# Fitting a nanobody to an RraA family protein

How does a binder grip a surface that mixes acidic, basic and greasy side chains? This site on an RraA family protein from *Fournierella* sp. spreads all of them across strands, a helix and loops. Covering nonpolar groups is favorable, but polar groups that lose their water need new partners.

The target: MTDISTEELVARYKKLYTGIVSDAMDQLGLRKHLLPAYLRPLTPDMVIAGPAFTGLGEPVTDEACNDNDIRFAMLESIQPCDIPVWQTNMTDTCAHWGGLMTRSTRQAGGCGAIIDGGVRDVNDILQQGFPVFARFYSCGSSLGRWRICSFQQPIQIGEITIHPGDFMMADIDGVLAVPREHILEVLERAEDMAAREDSMGKDMEAGLGIRAAYDKYGTI

The starting nanobody: QVQLVESGGGSVQAGGSLRLSCAASGSLSSIYAMGWFRQAPGKEREGVAALNRKNGSTYYANSVKGRFTVSLDNAKNTVYLQMNSLKPEDTALYYCAAGRVSAPLDLLLRFMDYWGQGTQVTVSA

Predicted structure:
Amino acid sequence: MTDISTEELVARYKKLYTGIVSDAMDQLGLRKHLLPAYLRPLTPDMVIAGPAFTGLGEPVTDEACNDNDIRFAMLESIQPCDIPVWQTNMTDTCAHWGGLMTRSTRQAGGCGAIIDGGVRDVNDILQQGFPVFARFYSCGSSLGRWRICSFQQPIQIGEITIHPGDFMMADIDGVLAVPREHILEVLERAEDMAAREDSMGKDMEAGLGIRAAYDKYGTI
Amino acid sequence: QVQLVESGGGSVQAGGSLRLSCAASGSLSSIYAMGWFRQAPGKEREGVAALNRKNGSTYYANSVKGRFTVSLDNAKNTVYLQMNSLKPEDTALYYCAAGRVSAPLDLLLRFMDYWGQGTQVTVSA
Repeated sequence: MTDISTEELVARYKKLYTGIVSDAMDQLGLRKHLLPAYLRPLTPDMVIAGPAFTGLGEPVTDEACNDNDIRFAMLESIQPCDIPVWQTNMTDTCAHWGGLMTRSTRQAGGCGAIIDGGVRDVNDILQQGFPVFARFYSCGSSLGRWRICSFQQPIQIGEITIHPGDFMMADIDGVLAVPREHILEVLERAEDMAAREDSMGKDMEAGLGIRAAYDKYGTI
Repeated sequence: QVQLVESGGGSVQAGGSLRLSCAASGSLSSIYAMGWFRQAPGKEREGVAALNRKNGSTYYANSVKGRFTVSLDNAKNTVYLQMNSLKPEDTALYYCAAGRVSAPLDLLLRFMDYWGQGTQVTVSA
């Protein structure tokens, strides 16, 4: 990769939207990039862009299996711009993310969370201004129900394998992952496509018909 | 409730090979990480190689990548470290460790709950 900072990548991806990034990935032959459609933002305007900080958890039946020292050490290892991405093994018995984890992630400079599981403390998270995508809401604690057992290692959500550092992007239209070796290539393709789409859209608002617009700009 | 017993250490000339073994016993169901750490005289303990016991993923320190291989025999609950192309810098006390969380090798030391007593590896010039 070139010497582009993570902060610059985040800023540039945030000027795009998941639809155009997905189209760019398709043109590049990277067609398996979509996370399951059930992952929804807490509010429609939430946007996520950043490198994945992956986590995997498992159900437990004993509170002694939940070790706060381990959990805190994991949270302290989150880096600026990181996006926690939790695989919960499709558990639905508790929340896997909440207000405290949001505060900790924000303190580390993290920029959102994508939880293939439950979230709680939603009002608190909204007051913190922190974007979260989740599968469901649940008020129950993970204590005695579920624990993180692996982090910053490959995870599976739907048919997508996500490696640490893969670039996550999410908005109201959905959630996708860009393999880390393709982050800049996808960004540049999507930026070029977005520029052409914007010019075409302006001409159509000025009266150009759809056939004439495609004749002028070509396909995207 | 987990006991780890290392074996296979010894002395070898530079360029030689050694294979370390670590037999694990006890309650292993919650163990996600197993691996090898080393401590040279006057230095801090450092991660050498580790694996995720559940999915088989392996991790190596840059200084040993390409020369060392970590592996797991699930039937025997034994973790191996195959050490090839040994250098004098590899001289250290090697520890087997196991923990309830699998994490990046440079952070893994914090998450190791169980430790063996260590086995000495000495590489002469």

All structures and binding effects here are computed, with no experimental test. Numbering runs sequentially along each chain rather than by an antibody scheme.

At the start, the binder's CDR3 pairs its backbone with the target strand at C149 and F151, while CDR1 meets target E58 and R147, and CDR2 meets target Q153. Each step swaps binder residues in the current lead, the best design so far, and is judged against it.

## Y59->N

What does a smaller polar residue do in CDR2? Y59->N is predicted to weaken binding. Asparagine keeps the hydrogen bond to target Q153 but loses the ring's packing there, and binder S30 loses its backbone bond to target R147. Either loss may matter in this setting.

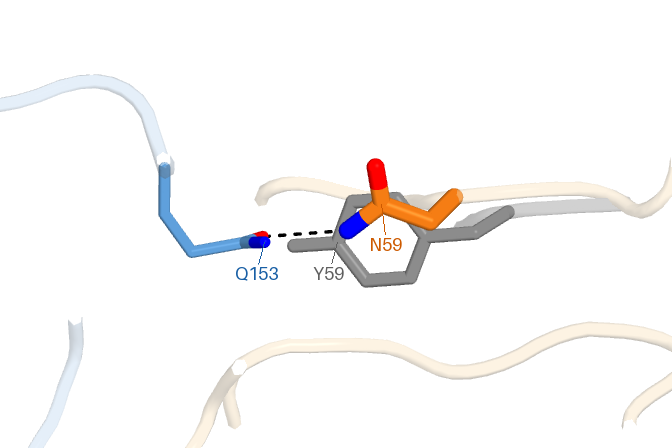
Y59->N beside target Q153, with the old side chain gray, the new one orange and the target blue. Here and below, any dashes link polar atoms that lie close in one sampled model; the text goes by what most predictions agree on, which may be fewer bonds.

## P104->L

How does leucine compare with proline in CDR3? P104->L is expected to reduce affinity sharply. Proline rests against target F151 and Q152, whereas leucine keeps only Q152. Proline's rigid ring may also help shape the loop.

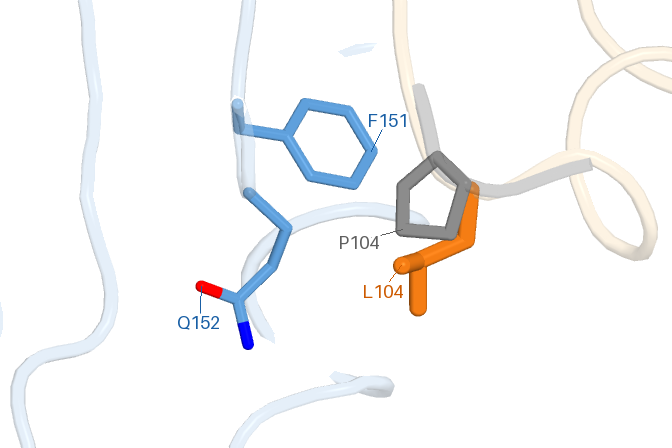
P104->L with target F151 and Q152.

## S30->A/R100->E/P104->L

And if S30->A and R100->E accompany that leucine? Predicted binding weakens, though less than with leucine alone. A30 and E100 keep their backbone bonds to target R147, but the salt bridge to target D67 disappears, and leucine again misses target F151. These contacts do not explain the milder penalty.

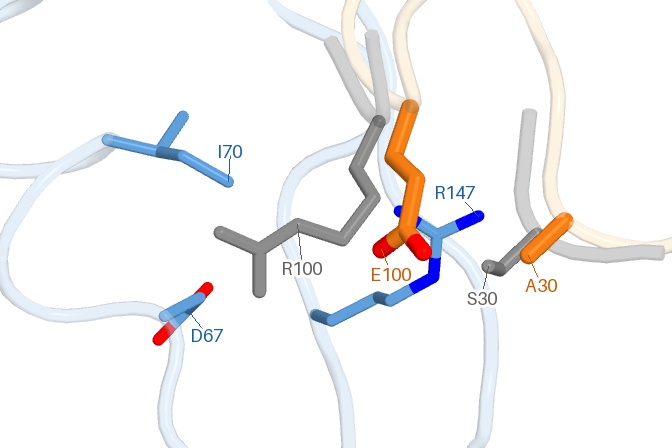
R100->E and S30->A near target D67, I70 and R147.

## Y32->F/Y59->R

What happens when both tyrosines are replaced? Y32->F/Y59->R is expected to reduce affinity. In CDR1, F32 gains contact with target L56 but has no hydroxyl to bond with target E58. R59 preserves the contacts with target Q153, so the lost bond is a plausible but unisolated cause.

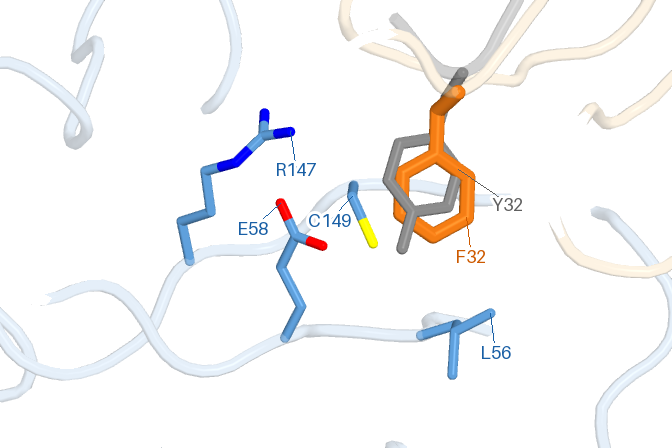
Y32->F among target L56, E58, R147 and C149.

## N52->T/S102->V

How do branched side chains fare in CDR2 and CDR3? With N52->T/S102->V, binding is predicted to weaken. V102 keeps the strand pairing and adds packing against target Q153, while T52 gives up a glancing contact and binder S30 loses its bond to target R147. Neither swap can be blamed alone.

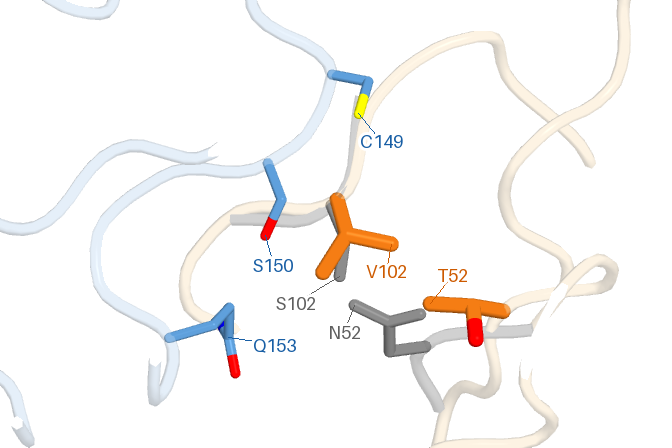
S102->V and N52->T beside target C149, S150 and Q153.

## Y32->R

What about a positive charge in CDR1? Y32->R is predicted to weaken binding. A salt bridge replaces the hydrogen bond to target E58, but binder S30 and R100 lose their bonds to target R147. R100 also loses its bridge to target D67 and sits near the like-charged R147. The disruption seems to outweigh the gain.

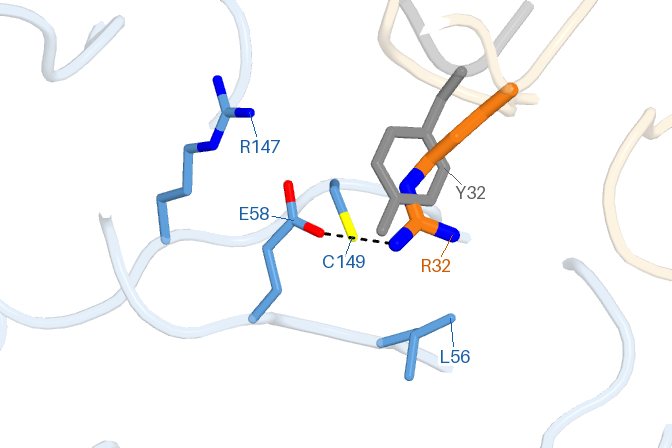
Y32->R with target L56, E58, R147 and C149.

## Y32->H/A103->M

What comes of a smaller ring in CDR1 and a longer side chain in CDR3? Y32->H/A103->M is expected to enhance affinity and becomes the current lead. Histidine preserves tyrosine's contacts with target E58 and C149. Methionine, like alanine, lies against target F151, while binder F111 trades that contact for target D69. Methionine may cover the aromatic ring better, but the swaps share the credit.

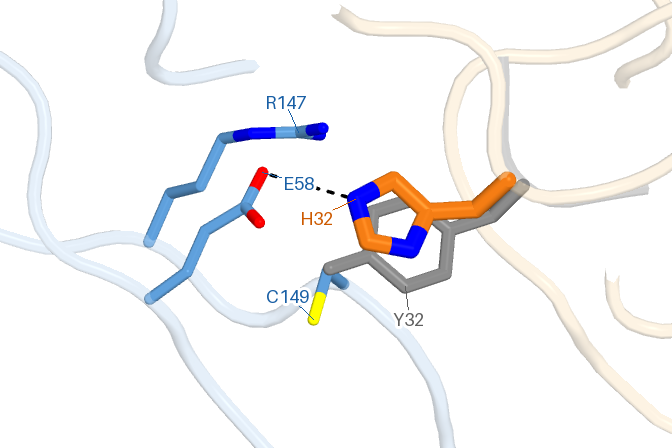
Y32->H beside target E58, R147 and C149.

## H32->Y/N52->S/S102->F

What if tyrosine returns alongside N52->S and S102->F? Binding is predicted to weaken greatly. Y32 lacks histidine's hydrogen bond to target E58, and S52 finds no lasting partner. F102 keeps the strand pairing but loses serine's bond to target Q153, and its rigid bulk may fit poorly.

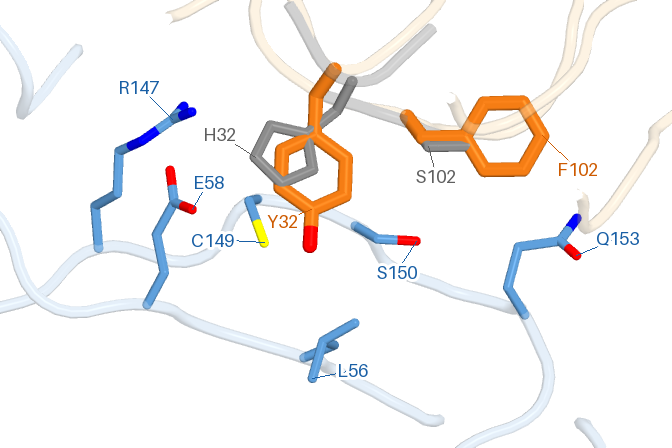
S102->F and H32->Y with target residues including E58, C149, S150 and Q153.

## R100->D/V101->T/L107->R

How does CDR3 respond to rearranged charge and added polarity? R100->D/V101->T/L107->R is expected to reduce affinity severely. In the lead, R100 pairs with target D67, and V101 and L107 cover target F151. The variant cannot be placed reliably, so damage to that patch is only an inference.

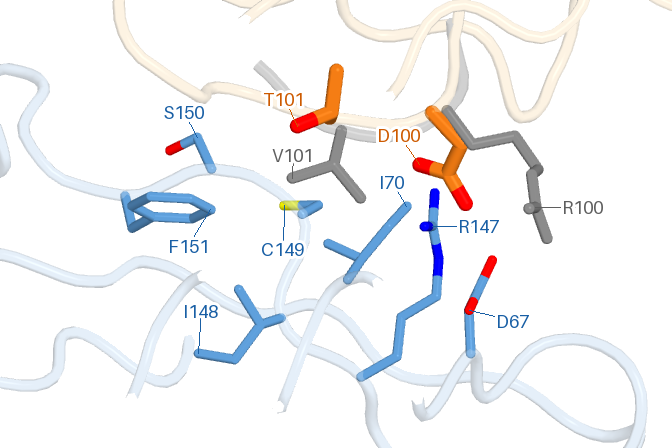
V101->T and R100->D laid onto the earlier design's pose, near target D67, I70 and F151.

## M103->H/F111->V

What follows from histidine and a small valine in CDR3? M103->H/F111->V brings a large predicted loss of affinity. M103 had covered target F151, and F111 the target helix at D69, I70 and A73. Losing nonpolar surface could be responsible, but no dependable binding geometry emerges.

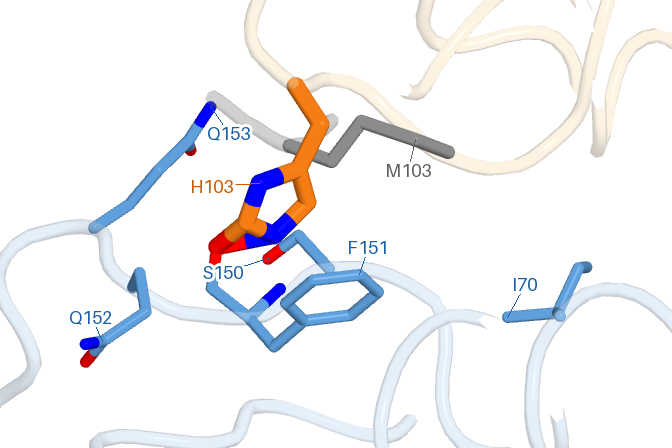
M103->H near target I70 and the stretch from S150 to Q153.

## V101->I/F111->L

And if the swaps stay hydrophobic? V101->I/F111->L is predicted to weaken binding markedly. Isoleucine adds contacts with target I148 and S150, while leucine loses phenylalanine's reach to target I70. Shape appears to matter beyond greasiness, though either swap could be responsible.

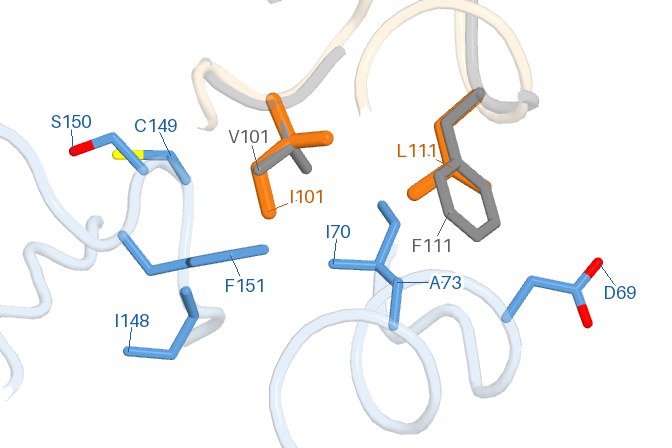
V101->I and F111->L with target D69, I70, A73 and I148 through F151.

## R100->E

What does this CDR3 charge reversal do alone? R100->E is expected to reduce affinity. Glutamate forms a salt bridge with target R147, but the bridge to target D67 goes, as do the backbone bonds from binder positions 30 and 100 to R147. The new pairing apparently cannot repay those losses.

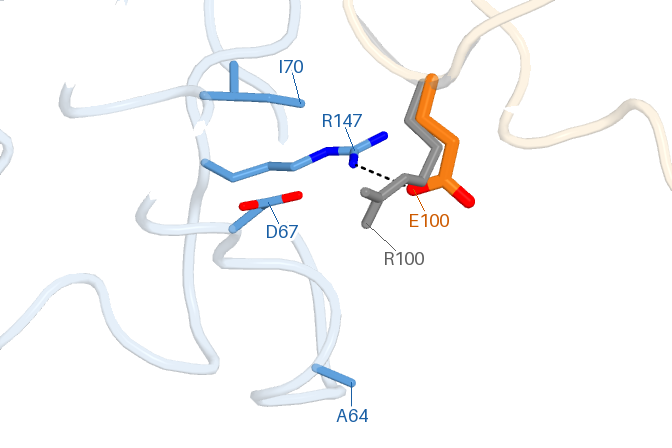
R100->E among target A64, D67, I70 and R147.

## S30->Q/H32->M/F111->Y

Where do flexible CDR1 side chains and an added CDR3 hydroxyl take us? S30->Q/H32->M/F111->Y gives much weaker predicted binding. Q30 only grazes target R147, where serine had bonded, and M32 loses target E58. Y111 keeps the same helix contacts, which points toward CDR1 without clearing the hydroxyl.

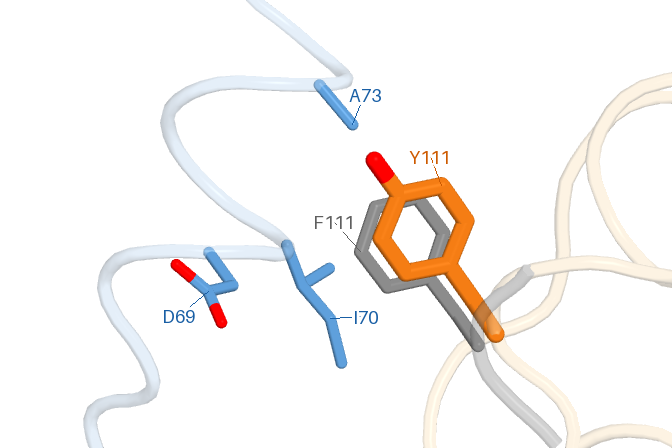
F111->Y against target D69, I70 and A73.

## N52->F/R100->K/M103->L

What if an aromatic in CDR2 joins conservative swaps in CDR3? Expected affinity falls steeply with N52->F/R100->K/M103->L. Previously N52 brushed target S150 and Q153, R100 paired with target D67, and M103 covered target F151. The variant's placement is too uncertain for contacts to explain the drop.

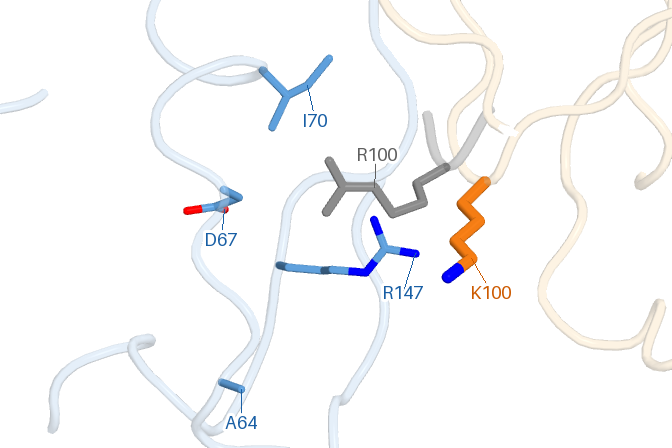
R100->K near target A64, D67, I70 and R147.

## S102->M

How does a long, flexible side chain fare in this part of CDR3? S102->M is predicted to strengthen binding and is carried forward. Methionine keeps the strand pairing and the packing against target S150 and Q153. Serine's hydrogen bond to Q153 goes, but binder N52 gains one. An unbranched chain may settle here more easily than valine or phenylalanine, though neither was tried alone.

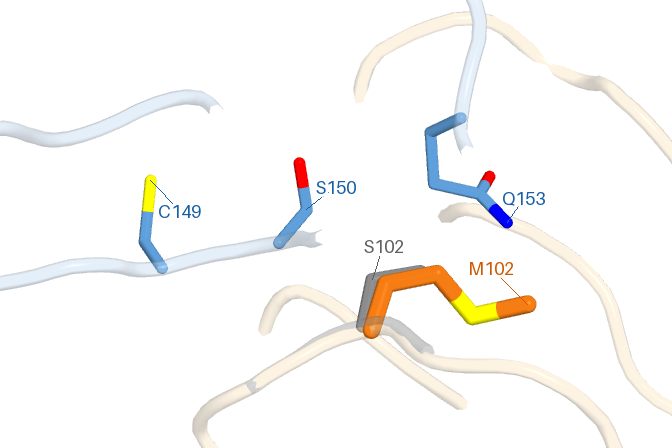
S102->M beside target C149, S150 and Q153.

## S30->N/K54->S/Y59->N

What do small polar replacements across CDR1 and CDR2 do? S30->N/K54->S/Y59->N leaves predicted affinity about the same, so the current lead stays. Positions 30 and 54 make little or no contact before or after. N59 keeps the bond to target Q153 without the packing, and binder N52 loses its own bond there. New contact between binder S57 and target P154 may compensate.

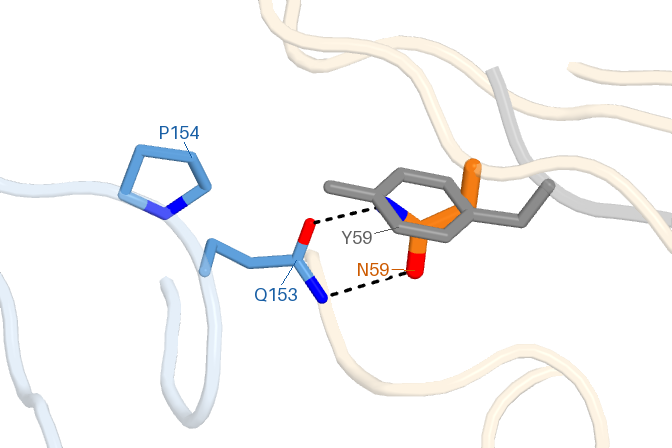
Y59->N with target Q153 and P154.

## N52->S/K54->S/Y59->N

And with N52->S accompanying K54->S and Y59->N instead? This combination is expected to enhance affinity and becomes the current lead. S52 relinquishes the bond to target Q153, N59 keeps its own, and S54 skims target L56 and C149. Binder N55 now bonds to the backbone of target P154, and binder S57 to Q153. Target R147 gains a bond with binder H32 and loses one with R100. Comparison with the previous step suggests that serine at 52 lets CDR2 resettle, although position 30 also differs.

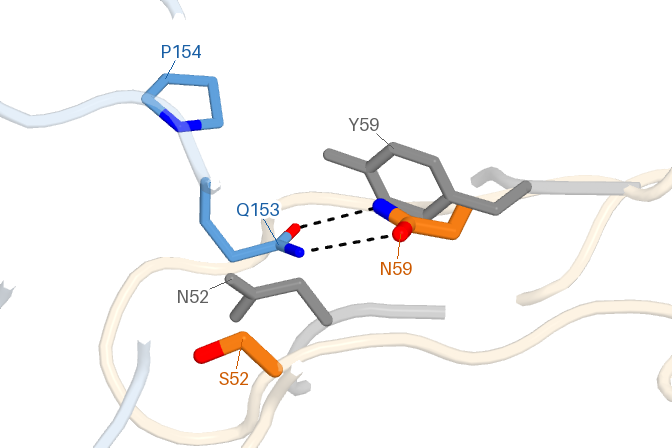
Y59->N and N52->S beside target Q153 and P154.

## What does this target want?

The best design carries Y32->H/N52->S/K54->S/Y59->N/S102->M/A103->M. Its interface is modeled with confidence, and it is predicted to bind far more strongly than the start.

Its sequence: QVQLVESGGGSVQAGGSLRLSCAASGSLSSIHAMGWFRQAPGKEREGVAALSRSNGSTNYANSVKGRFTVSLDNAKNTVYLQMNSLKPEDTALYYCAAGRVMMPLDLLLRFMDYWGQGTQVTVSA

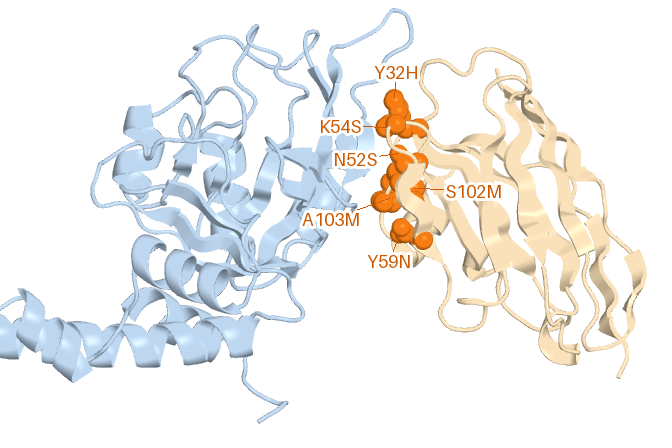
The final complex, with the target pale blue, the binder pale orange and side chains changed from the start as orange spheres.

The predictions favor a CDR3 that pairs its backbone with the target strand and covers target F151 and the nearby helix with nonpolar side chains: V101, M103, P104, L107 and F111. They prefer flexible methionine at binder position 102, arginine at 100 facing target D67, and a hydrogen-bonding ring such as histidine at 32 facing target E58. Small polar CDR2 residues suit target Q153 and P154 in combination, even though Y59->N alone is unfavorable.

They disfavor reversing the charge at 100, putting arginine at 32 or leucine at 104, and combinations that make the nonpolar patch polar or shrink F111. In these models, a new contact is best judged together with what its neighbors lose.